# Editing a minibinder against a Methanobrevibacter RNA-binding protein

The target is an RNA-binding protein from Methanobrevibacter.

Target sequence: MIHNIRYRIFVYENEDETVIIDSLCNILPTAKPDKEIAEGLTGNPITIISGKITKKRESKDFVAKLLASEDLDKDKFSKDLDKKMDKNGNLFLRLSKEAALEEKLKIVDSGDSIHLKIKIAAFPAKKEIAIPIAKELFEC

Starting binder: GIEKELKELLKQLKELVETSKKKDEAYFKKAKELLKKANELYNIIISDWGYGGEVNQYDYIIERQEEEQ

All structures and outcomes described here come from computational predictions of the binding interface, not from measurements.

## Mutant 1

Q: The starting binder is the first parent, the design to beat. Its N43 (helix 2) hydrogen-bonds to target R94 and the D109 backbone, while its Y60 (helix 3) packs against target Y12 and hydrogen-bonds to N14. What do N43→R and Y60→I do?

A: The pair is computed to be strongly unfavorable, and the parent stays. No reliable bound arrangement emerges. Arginine may be repelled by R94, and isoleucine lacks tyrosine's hydroxyl, but neither edit can be singled out.

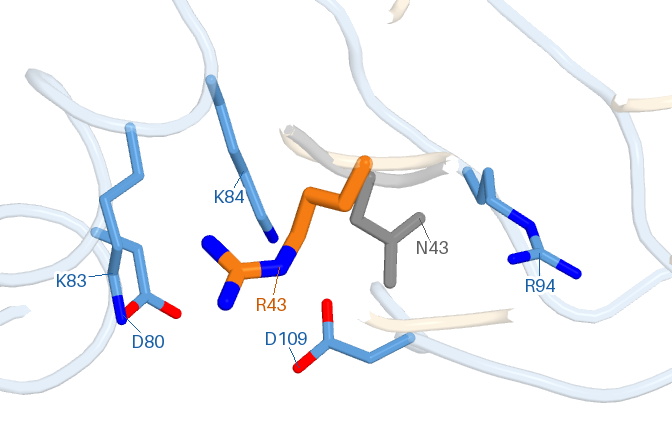
N43→R, overlaid on the parent's pose near target R94 and D109, with the old side chain gray, the new one orange and target residues blue. Each close-up shows one of several predicted models, with close polar atoms joined by dashes; the text goes by what most predictions agree on, which may be fewer bonds.

## Mutant 2

Q: In binder helix 3, G52 only grazes target F10 and H115, and Y58 rests on target L41. How do G52→L and Y58→F fare?

A: The modelled interface improves, making this the new parent. L52 packs against target R94 and H115, which binder Y42 relinquishes, and F58 stays on L41. Leucine plausibly fills space that glycine left empty, though the edits share the credit.

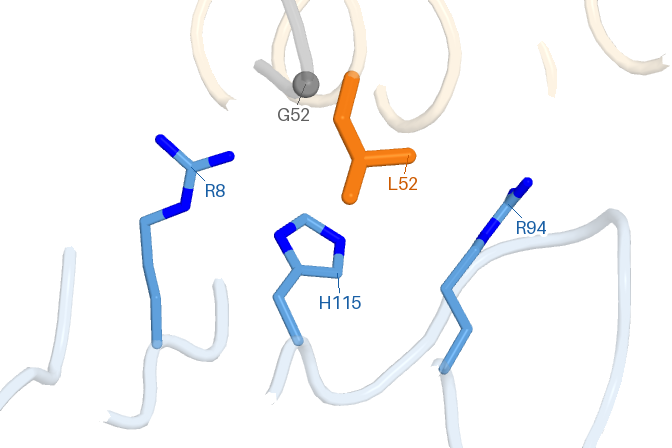
G52→L beside target R8, R94 and H115.

## Mutant 3

Q: Binder N56, in helix 3, hydrogen-bonds to target Y12, D112, S113 and H115 and packs against F10. What happens with N56→Q?

A: It comes out far behind in the prediction. Glutamine keeps the hydrogen bonds but leaves F10, and binder D59 loses its salt bridge to target R94. Binder Q57 and Y60 also lose packing, suggesting that the longer side chain displaces its neighbors.

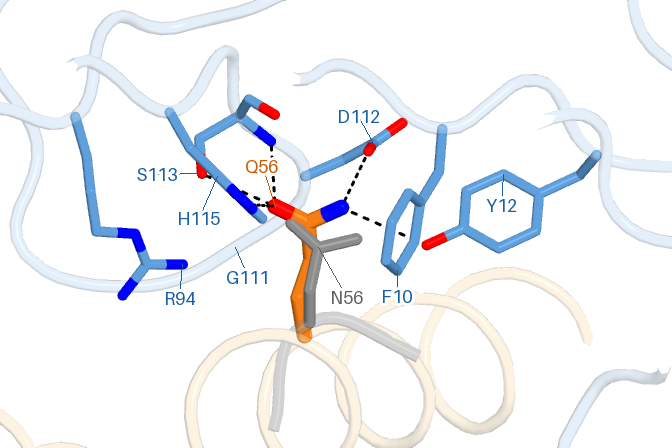
N56→Q among target F10, Y12, D112, S113 and H115.

## Mutant 4

Q: What about N56→V, at the same binder position amid target Y12, D112, S113 and H115?

A: This edit is predicted to be very harmful, and the binder's placement becomes uncertain. Valine is close to asparagine in size, but its side chain cannot hydrogen-bond, probably leaving these polar target groups without a partner.

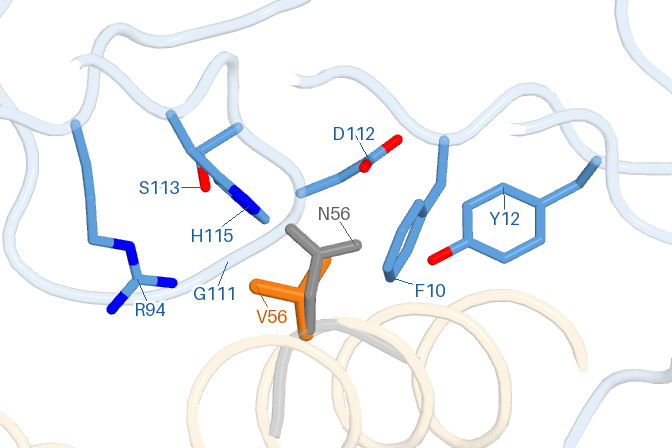
N56→V with target Y12, D112, S113 and H115.

## Mutant 5

Q: Suppose N56→V, at that polar site, is paired with F58→P, where the binder's ring lies on target L41?

A: The modelled interface deteriorates sharply, with no dependable pose. Proline could disrupt helix 3, but the valine is damaging enough alone that proline's share is unknown.

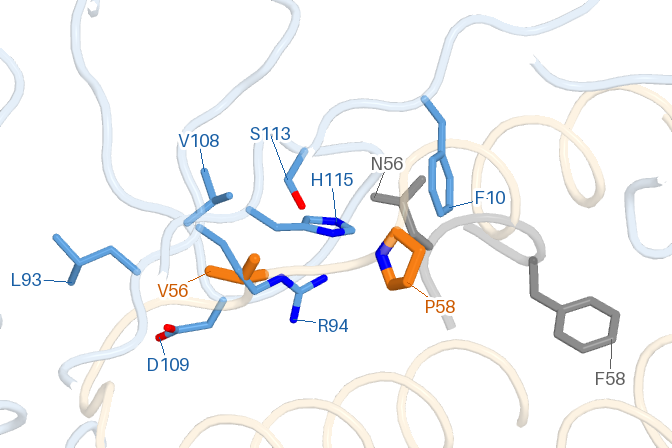
N56→V and F58→P, overlaid on the parent's pose near target F10, R94, S113 and H115.

## Mutant 6

Q: Binder L52 lies against target R94 and H115. What is the effect of L52→Y?

A: The prediction puts it well behind the parent. Tyrosine keeps H115 but loses R94, perhaps because a long, flat ring cannot settle where leucine does.

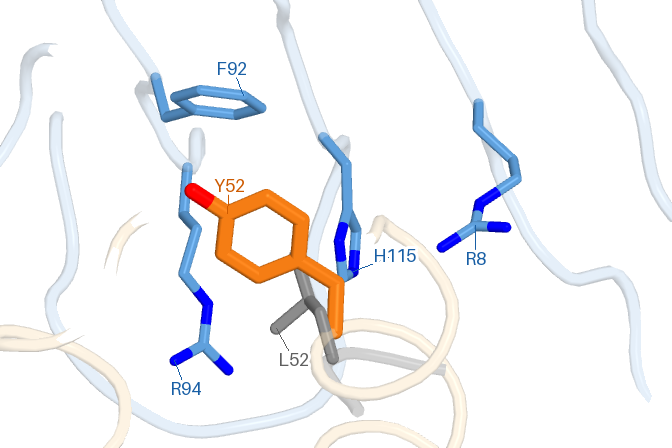
L52→Y near target F92, R94 and H115.

## Mutant 7

Q: Binder Y60 now packs against target Y12 and D112. What if Y60→F accompanies N56→V, the edit at the hydrogen-bonding site beside target S113?

A: Together they are computed to be highly unfavorable. F60 retains only Y12, V56 hardly reaches its surroundings, and the salt bridge from binder D59 to target R94 disappears. Losing asparagine could explain the result without any effect from phenylalanine.

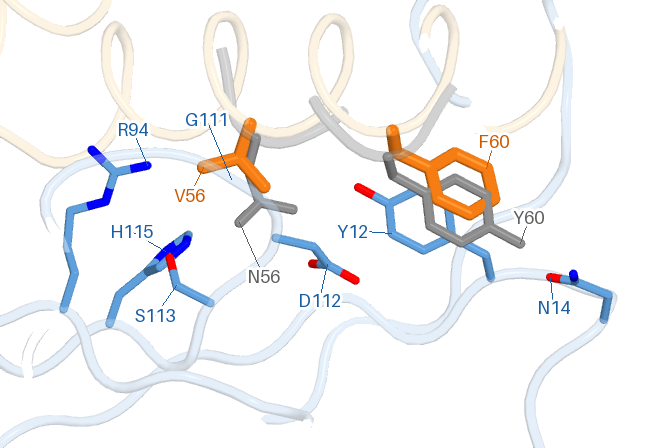
N56→V and Y60→F beside target Y12, N14, D112 and H115.

## Mutant 8

Q: How does L52→I change the binder's fit against target R94 and H115?

A: The modelled interface deteriorates greatly. Isoleucine touches both residues, and the only loss is binder R64's packing on target N14, so the contacts explain little. Branching close to the backbone may suit this helical position poorly.

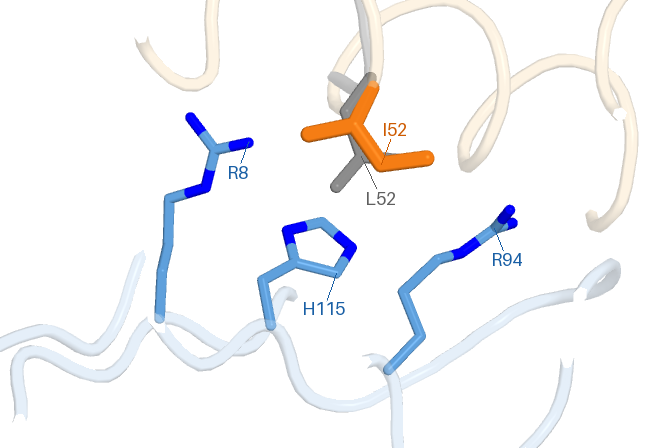
L52→I next to target R8, R94 and H115.

## Mutant 9

Q: Binder N56 bonds to the target around D112 and S113, and binder F58 covers target L41. Where do N56→Q and F58→M lead?

A: This mutant falls far behind in the prediction. Methionine still reaches L41, but the losses seen with glutamine alone recur, including binder D59's salt bridge. Glutamine is therefore the likelier cause.

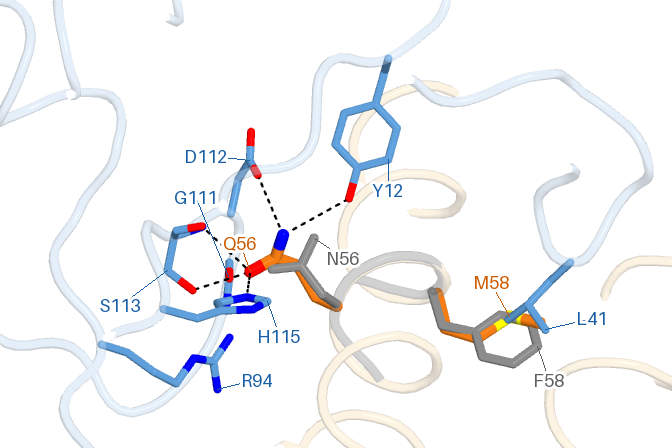
N56→Q and F58→M with target Y12, L41, D112 and H115.

## Mutant 10

Q: Binder N39 (helix 2) hydrogen-bonds to target R94 and touches S110. Binder D59 (helix 3) forms the salt bridge with R94 and bonds to the target's G111 backbone. What follows from N39→L and D59→H?

A: The combination is predicted to be very harmful. L39 packs against target D109 and S110, and H59 against G111, but the polar bonds at both positions vanish. Packing apparently cannot replace them, though their separate worth is unresolved.

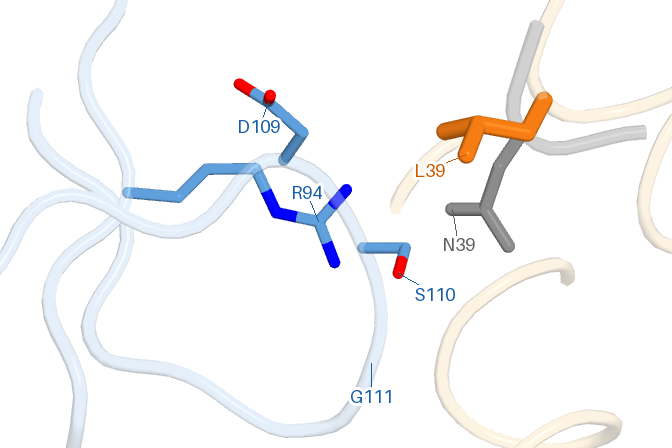
N39→L near target R94, D109 and S110.

## Mutant 11

Q: Binder I46, in the loop after helix 2, packs against target K84 and F92, while binder N56 bonds to target Y12, D112, S113 and H115. What comes of I46→A and N56→G?

A: They are computed to be strongly unfavorable. Alanine keeps only K84, and glycine makes just glancing contact with Y12 and D112. Both remove interacting atoms, and glycine may also loosen helix 3.

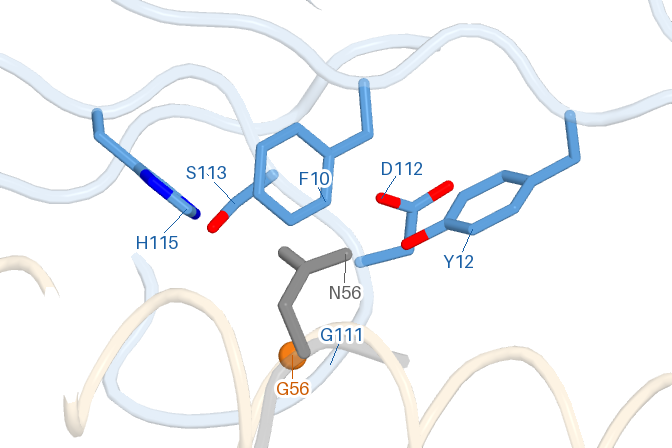
N56→G among target Y12, D112, S113 and H115.

## Mutant 12

Q: Binder F58 rests on target L41. How does F58→H compare?

A: It comes out far behind in the prediction, which finds no trustworthy pose. Histidine's smaller, more polar ring is probably a poor partner for leucine's hydrocarbon surface.

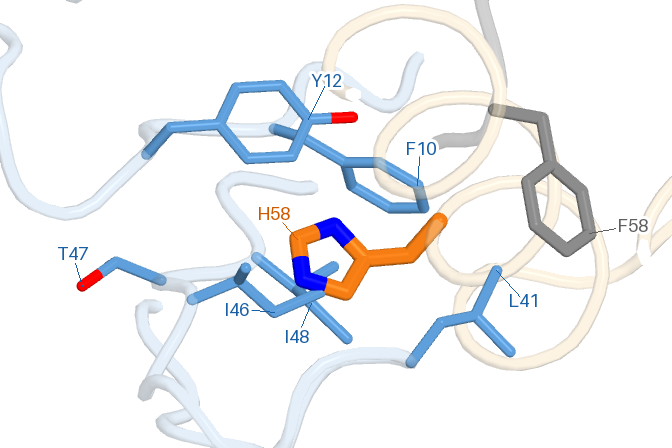
F58→H, overlaid on the parent's pose near target F10, L41 and I46.

## Mutant 13

Q: Binder E54, in helix 3, also touches target L41. What does E54→L do?

A: The edit is predicted to be helpful and joins the parent. Leucine keeps the L41 contact, and binder N43 regains its hydrogen bond to target R94. A hydrophobic side chain likely suits L41 better than a charged carboxylate does.

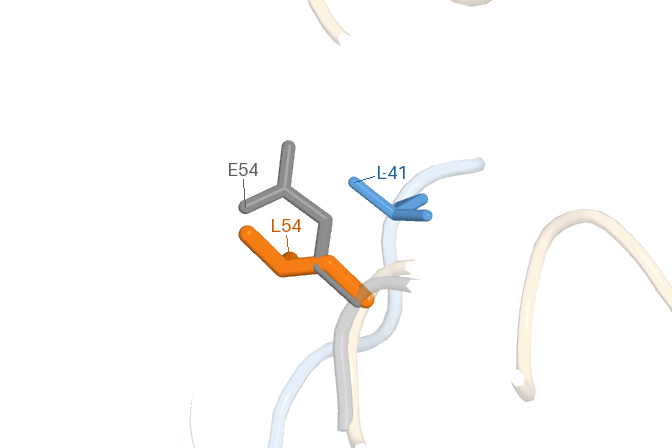
E54→L beside target L41.

## Mutant 14

Q: With binder L54 and F58 both against target L41, what is the result of F58→K?

A: The modelled interface deteriorates severely, leaving the binder's position in doubt. As with histidine, the likely problem is polarity where a nonpolar ring had covered L41.

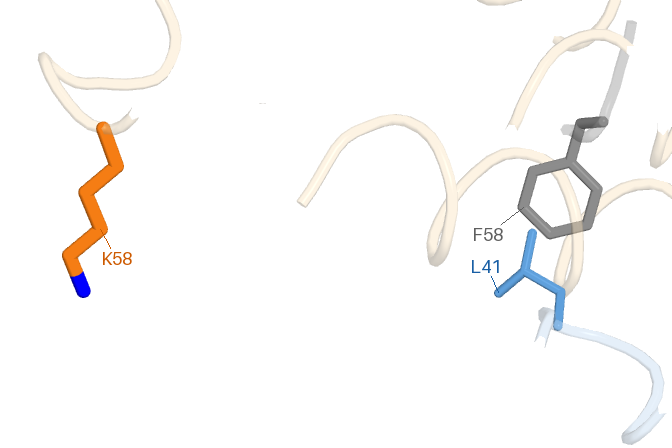
F58→K, overlaid on the parent's pose at target L41.

## Mutant 15

Q: Binder I46 now touches target K84, and binder L52 meets target R94 and H115. How do I46→L and L52→M perform?

A: They are computed to be very unfavorable. L46 adds target M85, D86 and F92, while M52 trades R94 for R8 and F10. However, binder W49 loses its backbone hydrogen bond to target R8, and binder N56 loses a bond to target S113. The extra packing may come at the cost of helix 3's alignment, and either edit could be responsible.

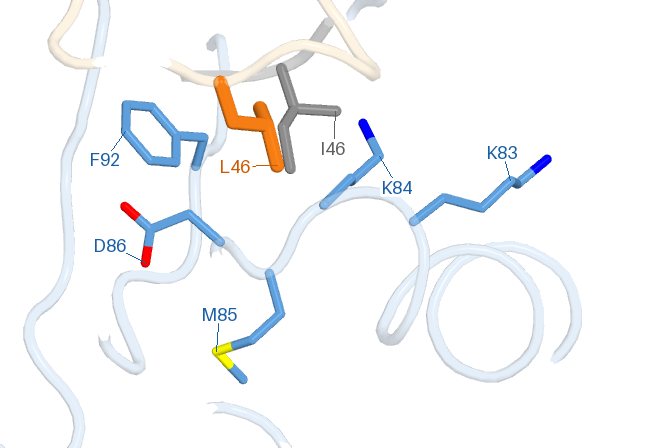
I46→L near target K84, M85, D86 and F92.

## Mutant 16

Q: Binder L54 sits against target L41. What about L54→Y?

A: It is predicted to be harmless but no advance, so leucine stays. Tyrosine also packs against L41, suggesting that this position accepts uncharged, largely hydrophobic side chains of different shapes.

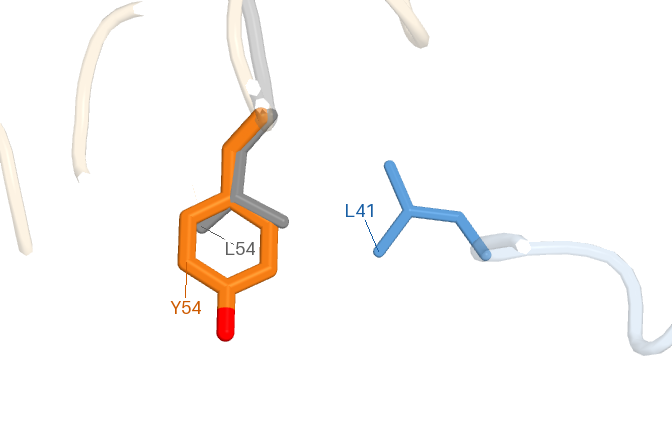
L54→Y beside target L41.

## Mutant 17

Q: Binder Y42, in helix 2, just brushes target R94, and binder Y60 packs against target Y12. What happens with Y42→Q and Y60→D?

A: The prediction leaves this pair far behind, without a convincing pose. Aspartate removes the ring from Y12 and may bring negative charge near target D112 and E15, although the glutamine could contribute too.

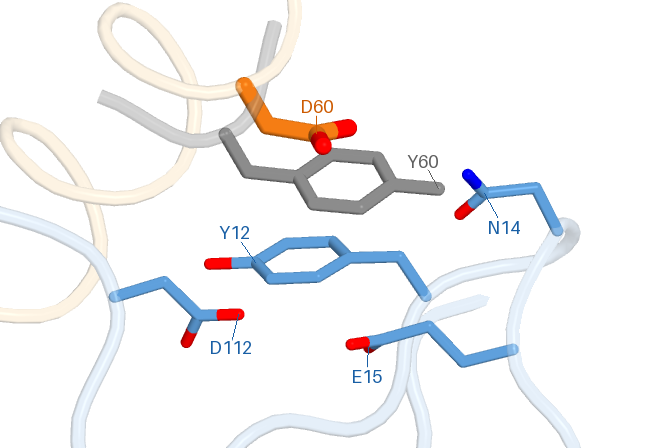
Y60→D near target Y12, N14, E15 and D112.

## Mutant 18

Q: Binder S47, in the loop, touches target F92, while binder R64, in helix 3, has no consistent partner. How do S47→G and R64→Q fare?

A: The pair is computed to be favorable and becomes the parent. Q64 hydrogen-bonds to target N14, and G47 largely lets go of F92. The new bond may help, as may glycine's freedom in a loop, but neither edit is tested alone.

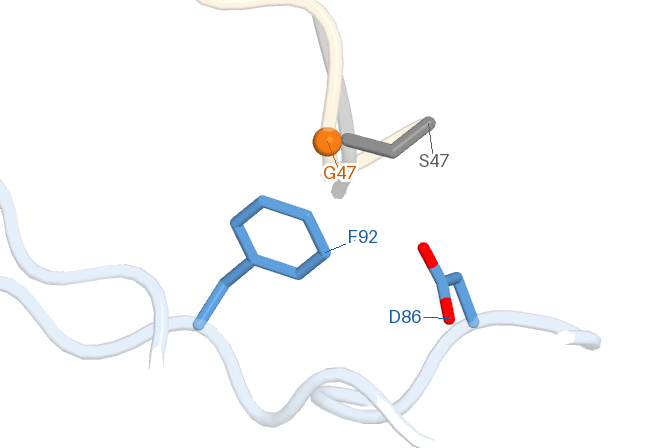
S47→G near target D86 and F92.

## Mutant 19

Q: Binder N43 bonds to target R94 and the D109 backbone. Binder W49, in helix 3, packs against target R6, Y7, R8, F92, H115, L116 and K117. What do N43→H and W49→E bring?

A: They are predicted to be very harmful, and the parent stands. H43 keeps the D109 bond but loses R94. E49 retains the backbone bond to target R8 and gains a salt bridge with K117, yet gives up all of tryptophan's packing. That loss probably dominates, though histidine may add to it.

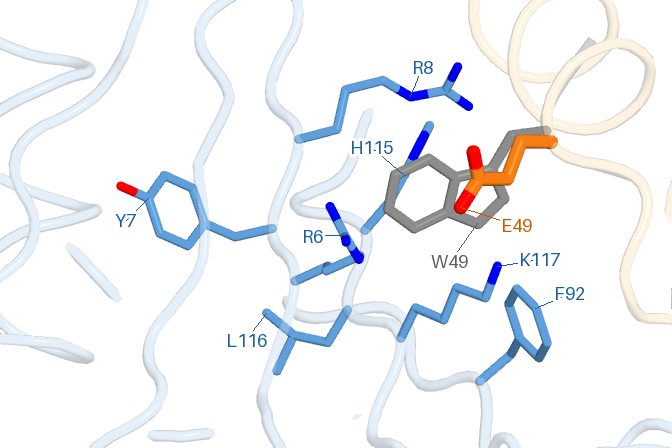
W49→E among target R6, R8, F92, H115 and K117.

## What the target wants

The best design is mutant 18, which carries S47→G, G52→L, E54→L, Y58→F and R64→Q. It comes out far ahead of the start in the prediction, with a confidently modelled interface.

Final binder: GIEKELKELLKQLKELVETSKKKDEAYFKKAKELLKKANELYNIIIGDWGYLGLVNQFDYIIEQQEEEQ

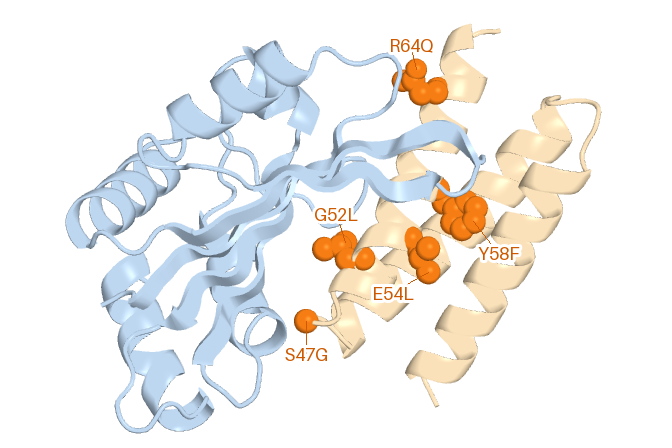
The final complex, with the target pale blue, the binder pale orange and side chains that differ from the start as orange spheres.

The predictions favor a precisely fitted polar center. Binder N56 has the length and hydrogen-bonding groups to meet target Y12, D112, S113 and H115, and neither glutamine nor valine replaces it. Binder N39, N43 and D59 engage target R94 and the D109–G111 loop, though the evidence for keeping them comes from paired edits.

Around that center, the predictions favor hydrophobic packing. Binder W49 spreads across the target's strands, and position 52 prefers leucine to isoleucine or tyrosine against target R94 and H115. Target L41 is best served by phenylalanine at binder position 58 and leucine or tyrosine at 54. Binder Y60 and Q64 complete the interface at target Y12 and N14, although neither is tested in isolation.

The changes to avoid, on these predictions, are polar or charged replacements for binder F58, a different length or lost hydrogen bonding at position 56, and trades that gain a contact while giving up tryptophan's packing or the bonds to target R94.